The target is the HTH CENPB-type domain of Tigger transposable element-derived protein 5 from Bos taurus.

Target sequence: QRKKMRLANEEEIDRAVYSWFLALRQHGVPLSGPLIQAQAEAFARQIYGPECTFKASHGWFWRWQKRHGISSQR

Starting nanobody, numbered sequentially along the chain: QVQLVESGGGLVQPGGSLRLSCAASGFISPSSILAMMGWFRQAPGQGLEAVAAILDGEGTTYYADSVKGRFTISRDNSKNTLYLQMNSLRAEDTAVYYCAALYIGRENLDSADLYWGQGTLVTVSS

Co-folded model of the target and the binder:
């Protein structure tokens, strides 16, 4: 049960972060990797409660970038 | 729908201070997630610039380099009000200041709603 919920947890957090990213990017808010990781953890607490243990690791951020095509080399 | 009303703008001399307020009202679904509240500004003939923002419900903040150390953003969740304390104002800070709030739907995390106030004019002139 918890293992299945943890997998869905990351996908929901991923989607919320992407929606937030797109909205703010459209309006010129500079969004760094550390800022995106912080926002992901904040979303996790809001969606799943303050006891949520989700961590927006470097690995999570890399997967998030790949999933959404945010890998501009320029 | 959410309505944002800014106040606190006006004419002030260089080196002066102003405090902007933004009151949020209207219907917000209990399941909506407040993802950002912040201040943006637009000077005459220029594009919109992000000034300062609270980027999550836990108070992570952003400040533009041009305002760091002079401006302080804060929020009173009990009054649903966002503030911007602006100290050591400069002529370059002259702009219309807009409050913005971004909500994400918990039932549809692909749904993002960005709301804007009408703006409050800040003029810094010697």
């Amino acid at each position: 049960q918890r293992k299945k919920m943890r997998l869905a947890n990351e996908e929901e957090i991923d989607r919320a972060v992407y929606s937030w990213f797109l909205a703010l990017r459209q309006h010129g808010v500079p969004l760094s990797g550390p800022l995106i990781q912080a926002q992901a953890e904040a979303f996790a607490r809001q969606i799943y409660g303050p006891e949520c243990t989700f961590k927006a690791s470097h690995g999570w951020f890399w997967r998030w970038q790949k999933r959404h095509g945010i890998s501009s080399q320029r | 729908q959410v309505q944002l009303v800014e106040s606190g703008g006006g004419l002030v001399q260089p080196g002066g201070s102003l405090r902007l307020s933004c009151a949020a009202s209207g219907f917000i679904s209990p399941s909506s997630i407040l993802a950002m509240m912040g201040w943006f500004r637009q000077a005459p003939g220029q594009g919109l610039e992000a000034v300062a923002a609270i980027l999550d419900g836990e108070g992570t903040t952003y400040y533009a380099d041009s305002v760091k150390g002079r401006f302080t953003i804060s929020r009173d969740n009990s009054k649903n009000t966002l503030y911007l304390q602006m100290n050591s104002l400069r002529a370059e800070d002259t702009a219309v200041y807009y409050c913005a709030a971004l909500y994400i739907g918990r039932e549809n995390l692909d749904s993002a709603d960005l709301y804007w106030g009408q703006g409050t004019l800040v003029t810094v002139s010697s």

All structures and effects on binding described here come from computation, not from experiment.

## Design 1: Two leucines and a tyrosine

The binder receives Tyr62Phe in CDR2, and Leu102Lys and Leu109Tyr in CDR3. Beforehand, Tyr62 rests on target Pro30, Leu102 on target Trp20, Ala23 and Leu24, and Leu109 on target Glu12, Arg15, Ala16 and Ile47.

The design ranks level with the start, which remains the incumbent, the best design so far. Tyr109 adds hydrogen bonds to target Glu12 and Arg15, while Lys102 largely leaves its hydrophobic patch. Gain and loss may cancel.

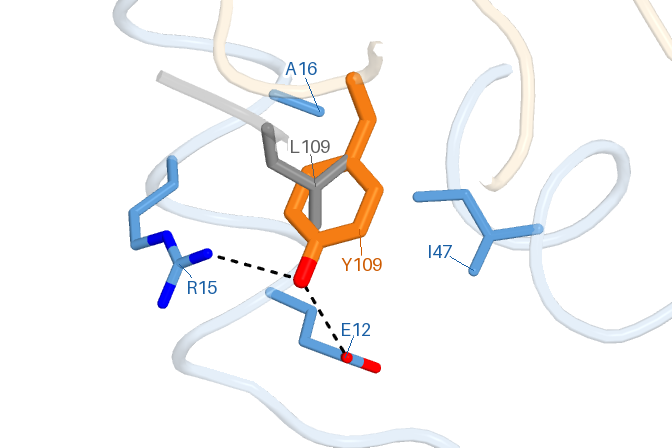
Leu109Tyr, with the old side chain gray, the new one orange, and target Glu12, Arg15, Ala16 and Ile47 blue. Dashes in these pictures mark polar contacts in a single prediction; only those that persist from model to model count as bonds in the text.

## Design 2: Positions 33 and 57

Ile33Phe changes a CDR1 residue lying against target Phe43, Gln46 and Ile47, and Gly57Glu a CDR2 residue that only grazes Gln46.

The pair is predicted to stabilize the complex, and this becomes the incumbent. Phe33 contacts target Phe43 and Gln46, and Glu57 forms a backbone hydrogen bond with that glutamine. Pairing two aromatic rings may help, but the substitutions cannot be judged separately.

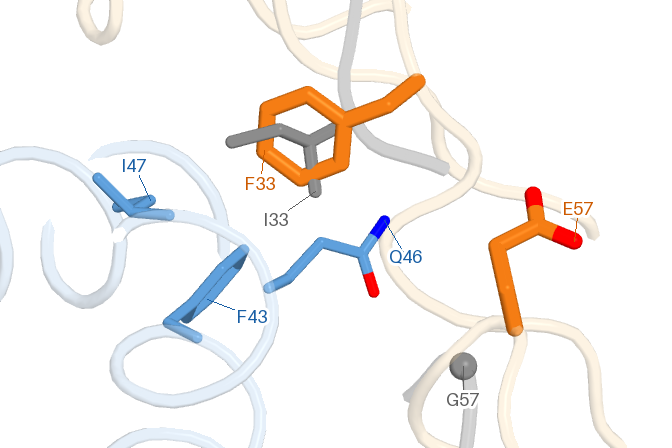
Ile33Phe and Gly57Glu beside target Phe43, Gln46 and Ile47.

## Design 3: All three loops

Phe33Asn removes the ring next to target Phe43, Asp56Val removes a salt bridge to target Arg45, and Leu109Trp enlarges the residue against target Glu12, Ala16 and Ile47.

This design ranks far lower. The binder cannot be placed reliably on the target, so there are no new contacts to explain the drop.

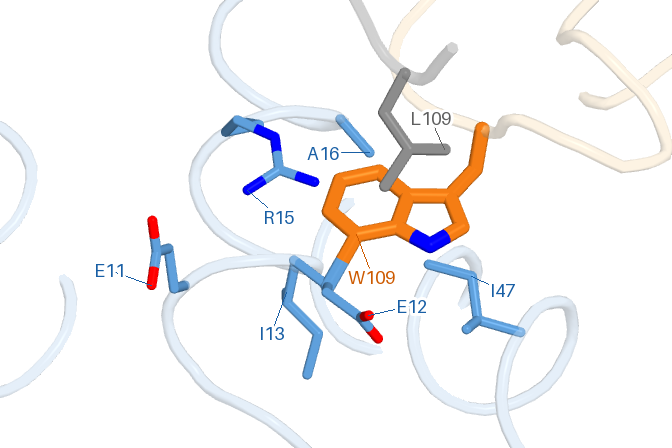
Leu109Trp with nearby target residues, including Glu12, Arg15, Ala16 and Ile47.

## Design 4: An arginine and two isoleucines

Ser31Arg alters a position without lasting target contact, and Phe33Ile restores the original neighbor of target Phe43. Leu114Ile reshapes a CDR3 residue touching target Ala23, Leu24 and His27.

The predicted effect is negative. Ile33 keeps only target Gln46, Ile114 keeps only target Leu24, and Arg31 finds no partner. Thinner packing at two sites is a plausible cause.

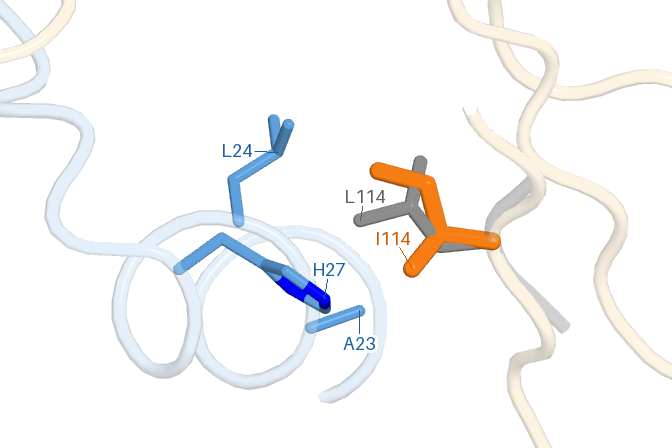
Leu114Ile beside target Ala23, Leu24 and His27.

## Design 5: Three smaller residues

Phe33Leu and Glu57Gly change two of the binder's contacts with target Gln46. Leu114Val shortens the side chain against target Ala23, Leu24 and His27.

Together they are predicted to be harmful. Leu33 loses target Phe43 and scarcely reaches Gln46, Gly57 disengages, and Val114 retains target Ala23 and Leu24. Binder Leu34 also loses its backbone hydrogen bond to target Gln46, suggesting a loosening around that residue.

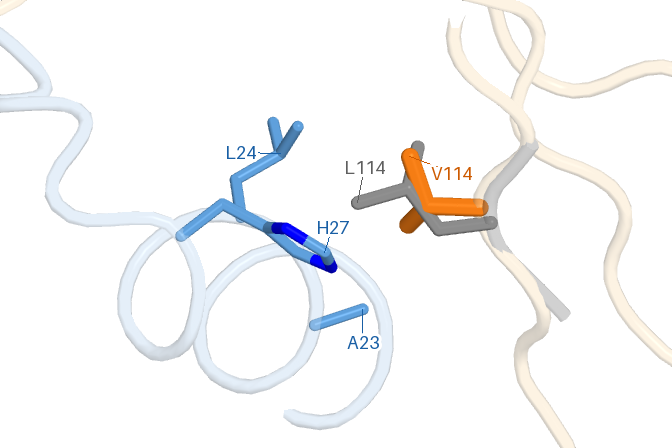
Leu114Val with target Ala23, Leu24 and His27.

## Design 6: Positions 57, 111 and 114

Glu57Ser replaces a hydrogen-bond partner of target Gln46, and Ser111Asp puts a charge where serine brushes target Ser19. Leu114Val again trims the contact with target Ala23, Leu24 and His27.

The design ranks lower than the incumbent. Ser57 hardly meets target Gln46, Asp111 has no stable contact, and Val114 touches only target Ala23. Lost contacts or the unpaired charge could be responsible.

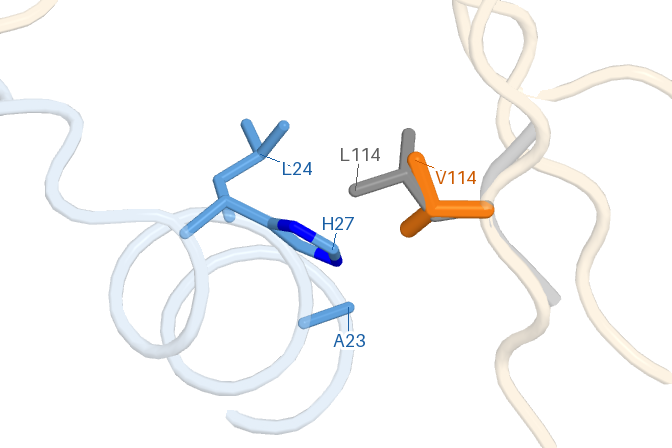
Leu114Val and the target's Ala23, Leu24 and His27.

## Design 7: Threonine, tyrosine and glutamine

Phe33Thr and Glu57Tyr replace the pair at the target's Phe43 and Gln46 patch. Asp110Gln neutralizes the CDR3 residue that forms a salt bridge with target Arg15.

These substitutions are predicted to destabilize the complex. Thr33 and Gln110 make only glancing contacts, and Tyr57 makes none that persists. The likely cost is giving up aromatic packing and a charge pair together.

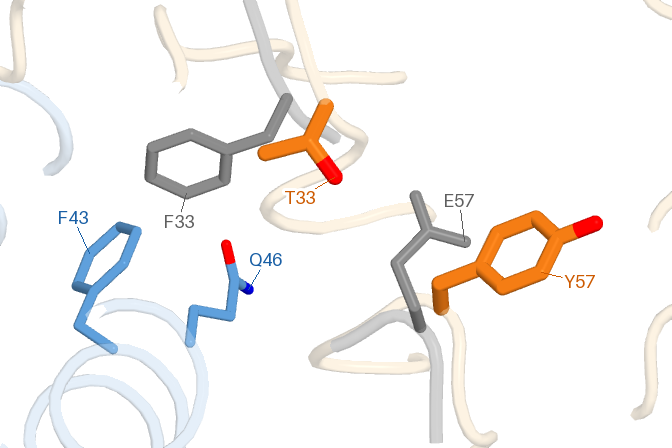
Phe33Thr and Glu57Tyr near target Phe43 and Gln46.

## Design 8: Rings at 36 and 110

Met36Tyr changes a CDR1 residue resting on target Leu24, while Asp110His replaces the acid paired with target Arg15.

The combination ranks lower. Tyr36 lies against target Trp20 and Leu35, and His110 touches target Arg15 without a salt bridge. Two backbone hydrogen bonds to target Gln46 also disappear, so the bulkier tyrosine may be nudging the loops out of place.

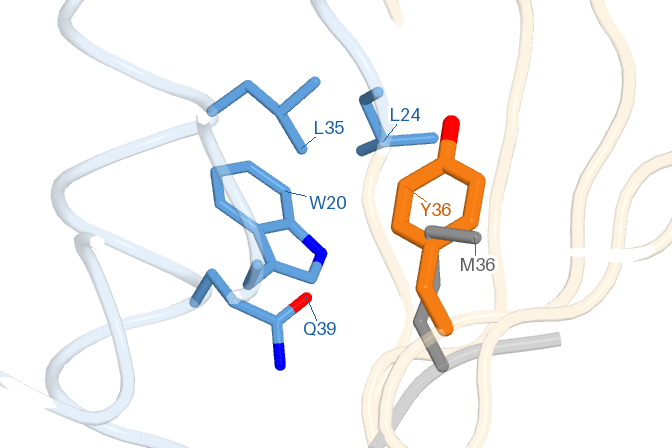
Met36Tyr among target Trp20, Leu24, Leu35 and Gln39.

## Design 9: Shorter side chains at 55 and 110

Leu55Val shortens a CDR2 residue against target Ala38 and Gln39. Asp110Ser takes away the charge facing target Arg15.

The pair is predicted to be harmless, and the incumbent stays. Val55 keeps the backbone hydrogen bond to target Gln39 and reaches target Ala42, while Ser110 only skims the surface. The salt bridge therefore seems dispensable, at least in this combination.

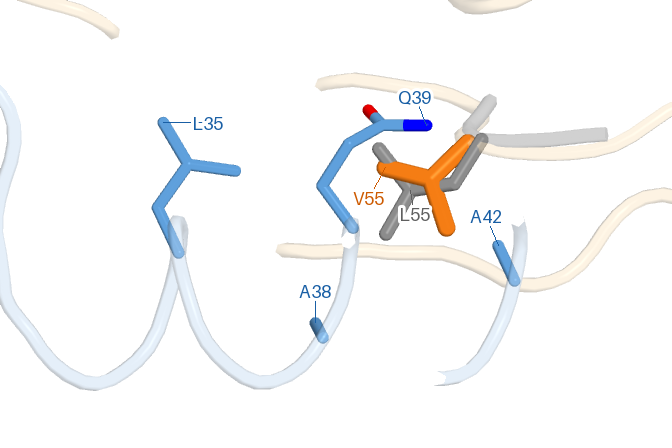
Leu55Val with target Leu35, Ala38, Gln39 and Ala42.

## Design 10: Aromatics in CDR3

Asp110Tyr replaces the salt-bridge partner of target Arg15, and Ala112Trp enlarges a small residue sitting on target Ser19.

Here the predicted effect is negative. Tyr110 hydrogen-bonds to target Arg15 and Trp112 to target Ser19, but elsewhere contacts with target Val29 and Ala42 are lost. Making room for large rings may disturb the wider fit, even when their own contacts look attractive.

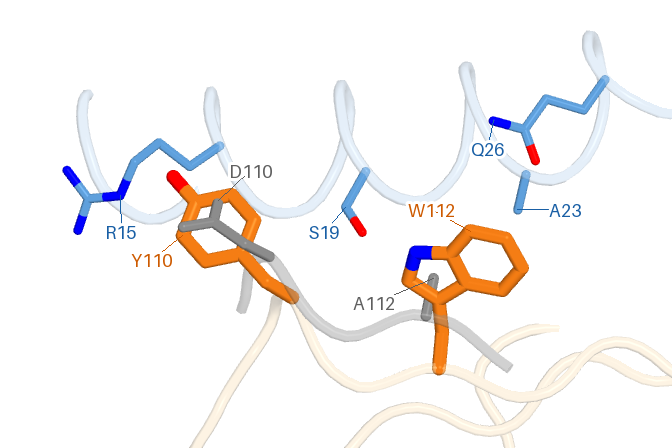
Ala112Trp and Asp110Tyr beside target Arg15, Ser19, Ala23 and Gln26.

## Design 11: Two reversions and a serine

Phe33Ile and Glu57Gly restore the starting residues near target Gln46. Thr60Ser alters a CDR2 residue that hydrogen-bonds to target Arg45.

The ranking is essentially unchanged, and nothing is carried forward. Ile33 contacts target Phe43, Gln46 and Ile47, Ser60 loses its hydrogen bond, and the binder shifts on the target. New contacts in that pose may compensate, which makes this a poor test of any single position.

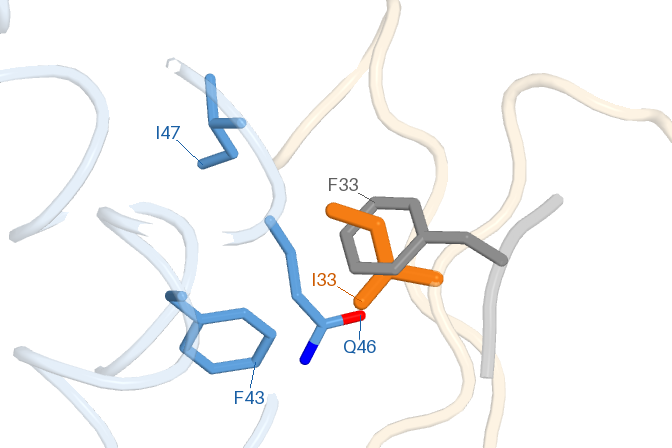
Phe33Ile with target Phe43, Gln46 and Ile47.

## Design 12: An arginine and a longer acid

Ser31Arg returns at a position with no regular target partner. Asp56Glu lengthens the acid that touches target Ala42 and pairs with target Arg45.

The result is predicted to be harmful. Glu56 keeps the salt bridge but leaves target Ala42, and binder residues 55 and 57 lose backbone hydrogen bonds. Since Arg31 still contacts nothing consistently, the extra methylene at 56 is the likelier cause: preserving charge need not preserve geometry.

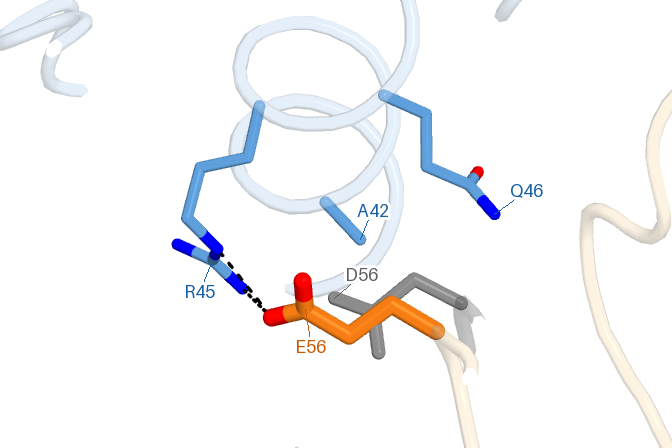
Asp56Glu beside target Ala42, Arg45 and Gln46.

## Design 13: Positions 33 and 60

Phe33Asn removes the ring against target Phe43 and Gln46. Thr60Asp turns a hydrogen-bond partner of target Arg45 into an acid.

The predicted effect is neutral, leaving the incumbent in place. Asn33 makes little contact, and Asp60 takes over the salt bridge to target Arg45 from binder Asp56. This rearrangement may offset the lost packing, so phenylalanine is apparently not required in every context.

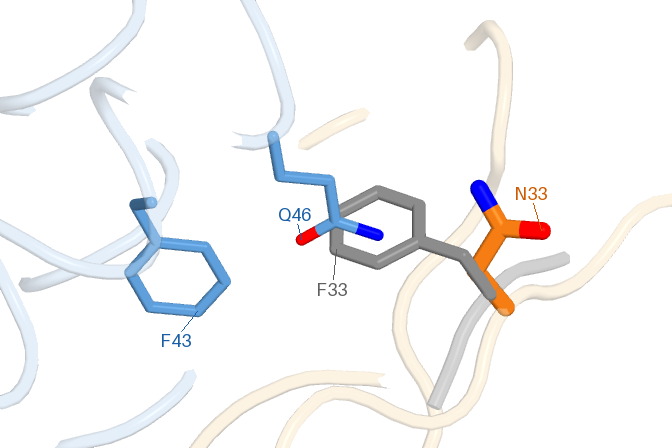
Phe33Asn near target Phe43 and Gln46.

## Design 14: Positions 57, 104 and 109

Glu57Asn changes a partner of target Gln46, and Ile104Met a neighbor of target Phe43. Leu109Thr shrinks the residue spanning target Glu12, Ala16 and Ile47.

This set ranks lower. Met104 adds target Ala16, but Thr109 no longer reaches target Glu12 or Ile47, and Asn57 loses contact. Threonine may be too short and polar for a site that both leucine and tyrosine can fill.

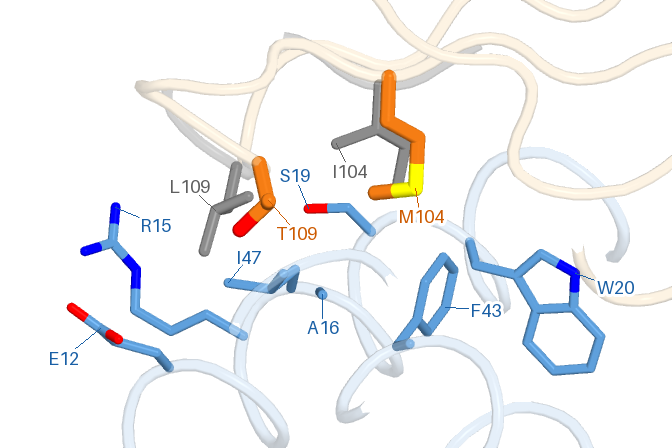
Leu109Thr and Ile104Met with target residues including Glu12, Ala16, Ser19, Phe43 and Ile47.

## Design 15: Positions 37 and 114

Met37Leu changes a CDR1 residue without sustained target contact. Leu114Val shortens the leucine against target Ala23, Leu24 and His27.

The design ranks slightly higher and becomes the incumbent. Leu37 remains off the interface and Val114 touches only target Ala23, while binder Trp116 gains a hydrogen bond to target His27. That bond also appears in lower-ranked designs, so the contacts do not clearly explain the small gain. The result does suggest that the drops in designs 5 and 6 owe more to the valine's companions.

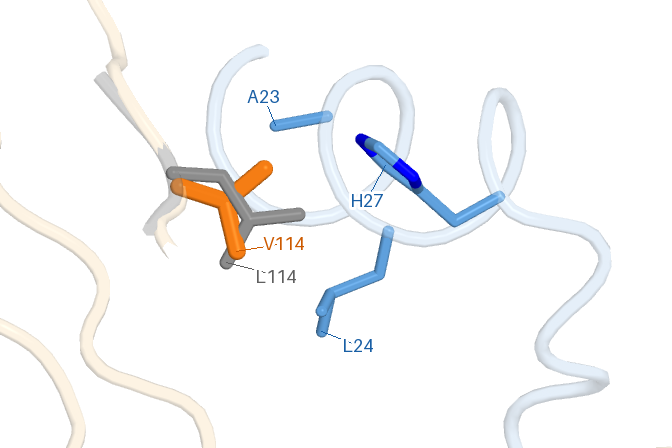
Leu114Val next to target Ala23, Leu24 and His27.

## Design 16: Trimming CDR2 and CDR3

Leu55Val, Tyr62Leu and Ile104Val each reduce a side chain. In the incumbent, Leu55 touches target Ala38 and Gln39, Tyr62 target Leu35, and Ile104 target Ala16 and Phe43.

The trio is predicted to destabilize the complex. Val55 contacts target Gln39 and Ala42, Leu62 moves to target Ala38, and Val104 keeps only target Phe43. Hydrogen bonds from binder Thr60 and Leu109 are lost. Because Val55 is tolerated in design 9, the other substitutions or their combination are more suspect.

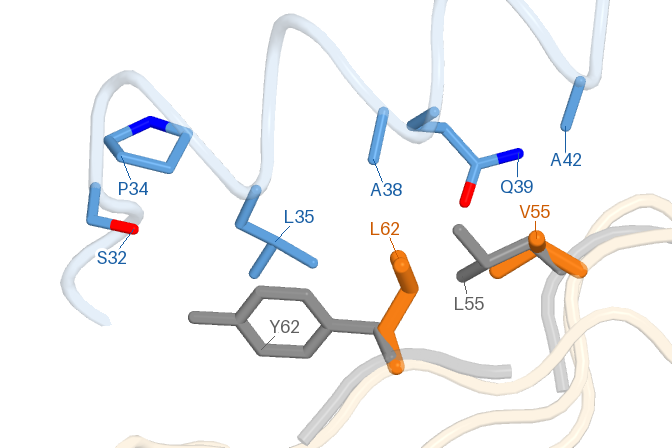
Leu55Val and Tyr62Leu with target residues including Leu35, Ala38, Gln39 and Ala42.

## Design 17: Two reversions and an aspartate

Phe33Ile reverts the residue on target Phe43 and Gln46, and Val114Leu the one on target Ala23. Gly105Asp replaces a CDR3 glycine with no persistent target contact.

The substitutions are predicted to be harmful. Ile33 and Leu114 regain their broader contacts, yet binder Leu109 loses target Ala16, Ser19 and Ile47. Asp105 has no target partner, but removing a flexible glycine may reshape the loop that carries Leu109.

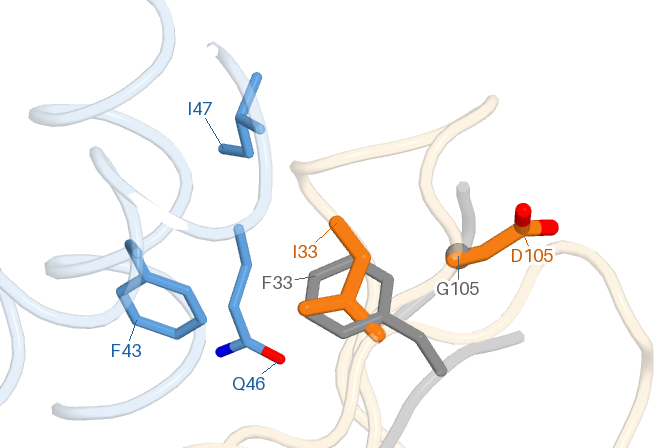
Phe33Ile and Gly105Asp with target Phe43, Gln46 and Ile47.

## Design 18: A leucine and two acids

Leu55Phe enlarges the residue on target Ala38 and Gln39, and Asp56Arg reverses the charge paired with target Arg45. Asp110Ile replaces an acid that now only brushes target Arg15 and Ser19.

The design ranks lower. Phe55 spreads over target Leu35, Ala38, Gln39 and Ala42, and Ile110 leans on target Arg15, but Arg56 sits close to the target's equally positive Arg45. Repulsion plausibly outweighs the added packing.

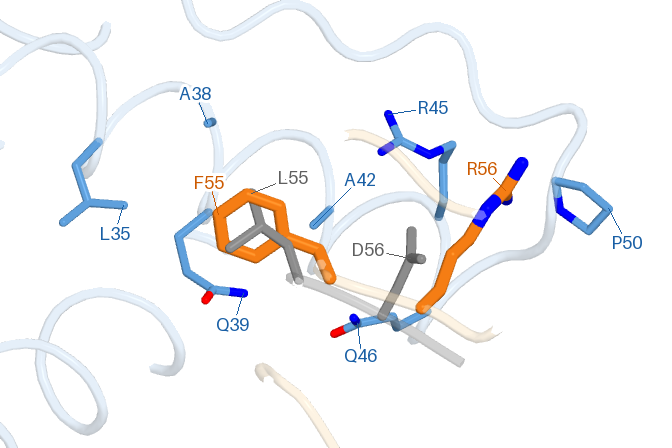
Leu55Phe and Asp56Arg with target residues including Leu35, Gln39, Ala42 and Arg45.

## Design 19: Three substitutions in CDR3

Leu102Val shortens the residue on target Trp20 and Leu24, and Ile104Val the one on target Ala16 and Phe43. Ser111Asn changes a marginal contact with target Ser19.

The combination is predicted to be helpful and becomes the incumbent. Val102 keeps both partners, Val104 keeps target Phe43, and Asn111 stays peripheral. Binder Met36 trades target Leu24 for target Leu35, while binder Val114 picks up Leu24. Compact valines may let the loop settle more comfortably, though no substitution is isolated.

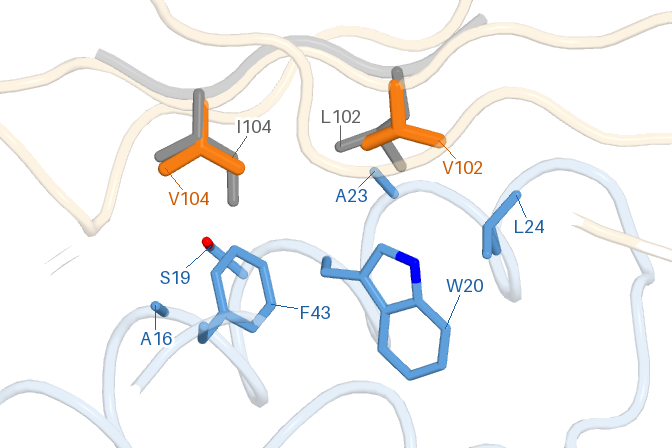
Leu102Val and Ile104Val with target residues including Ala16, Trp20, Leu24 and Phe43.

## What the target wants

Design 19 is the overall best and ranks far higher than the start. It carries Ile33Phe, Met37Leu, Gly57Glu, Leu102Val, Ile104Val, Ser111Asn and Leu114Val.

Final sequence: QVQLVESGGGLVQPGGSLRLSCAASGFISPSSFLAMLGWFRQAPGQGLEAVAAILDEEGTTYYADSVKGRFTISRDNSKNTLYLQMNSLRAEDTAVYYCAAVYVGRENLDNADVYWGQGTLVTVSS

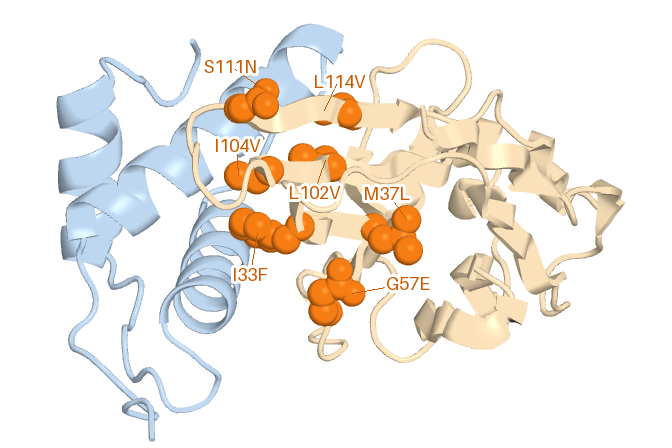
The final complex, with the target pale blue, the binder pale orange, and side chains that differ from the start as orange spheres.

The predictions favor hydrophobic side chains of fitting size along the target's helices. Phe33 and Val104 meet target Phe43, while Met36, Val102 and Val114 cover target Trp20, Ala23, Leu24 and Leu35. Leu55 lies on target Ala38 and Gln39, with valine tolerated, and Tyr62 on target Leu35. Position 109 suits leucine or tyrosine, which both span target Glu12, Ala16 and Ile47. The binder's framework contributes too, with Phe40, Leu48 and Trp116 around target Val29.

Among polar contacts, the predictions favor a short acid facing target Arg45, supplied by Asp56 and supported by Thr60. Opposite target Arg15, position 110 does best with a small polar residue, aspartate or serine.

Since substitutions always come in groups, the warnings are tentative. The predictions disfavor lengthening, removing or reversing the acid at 56, adding bulky rings at 36, 110 or 112, placing threonine or tryptophan at 109, and putting aspartate in place of Gly105. They favor modest changes that keep the loops seated over extra contacts gained at the expense of the surrounding fit.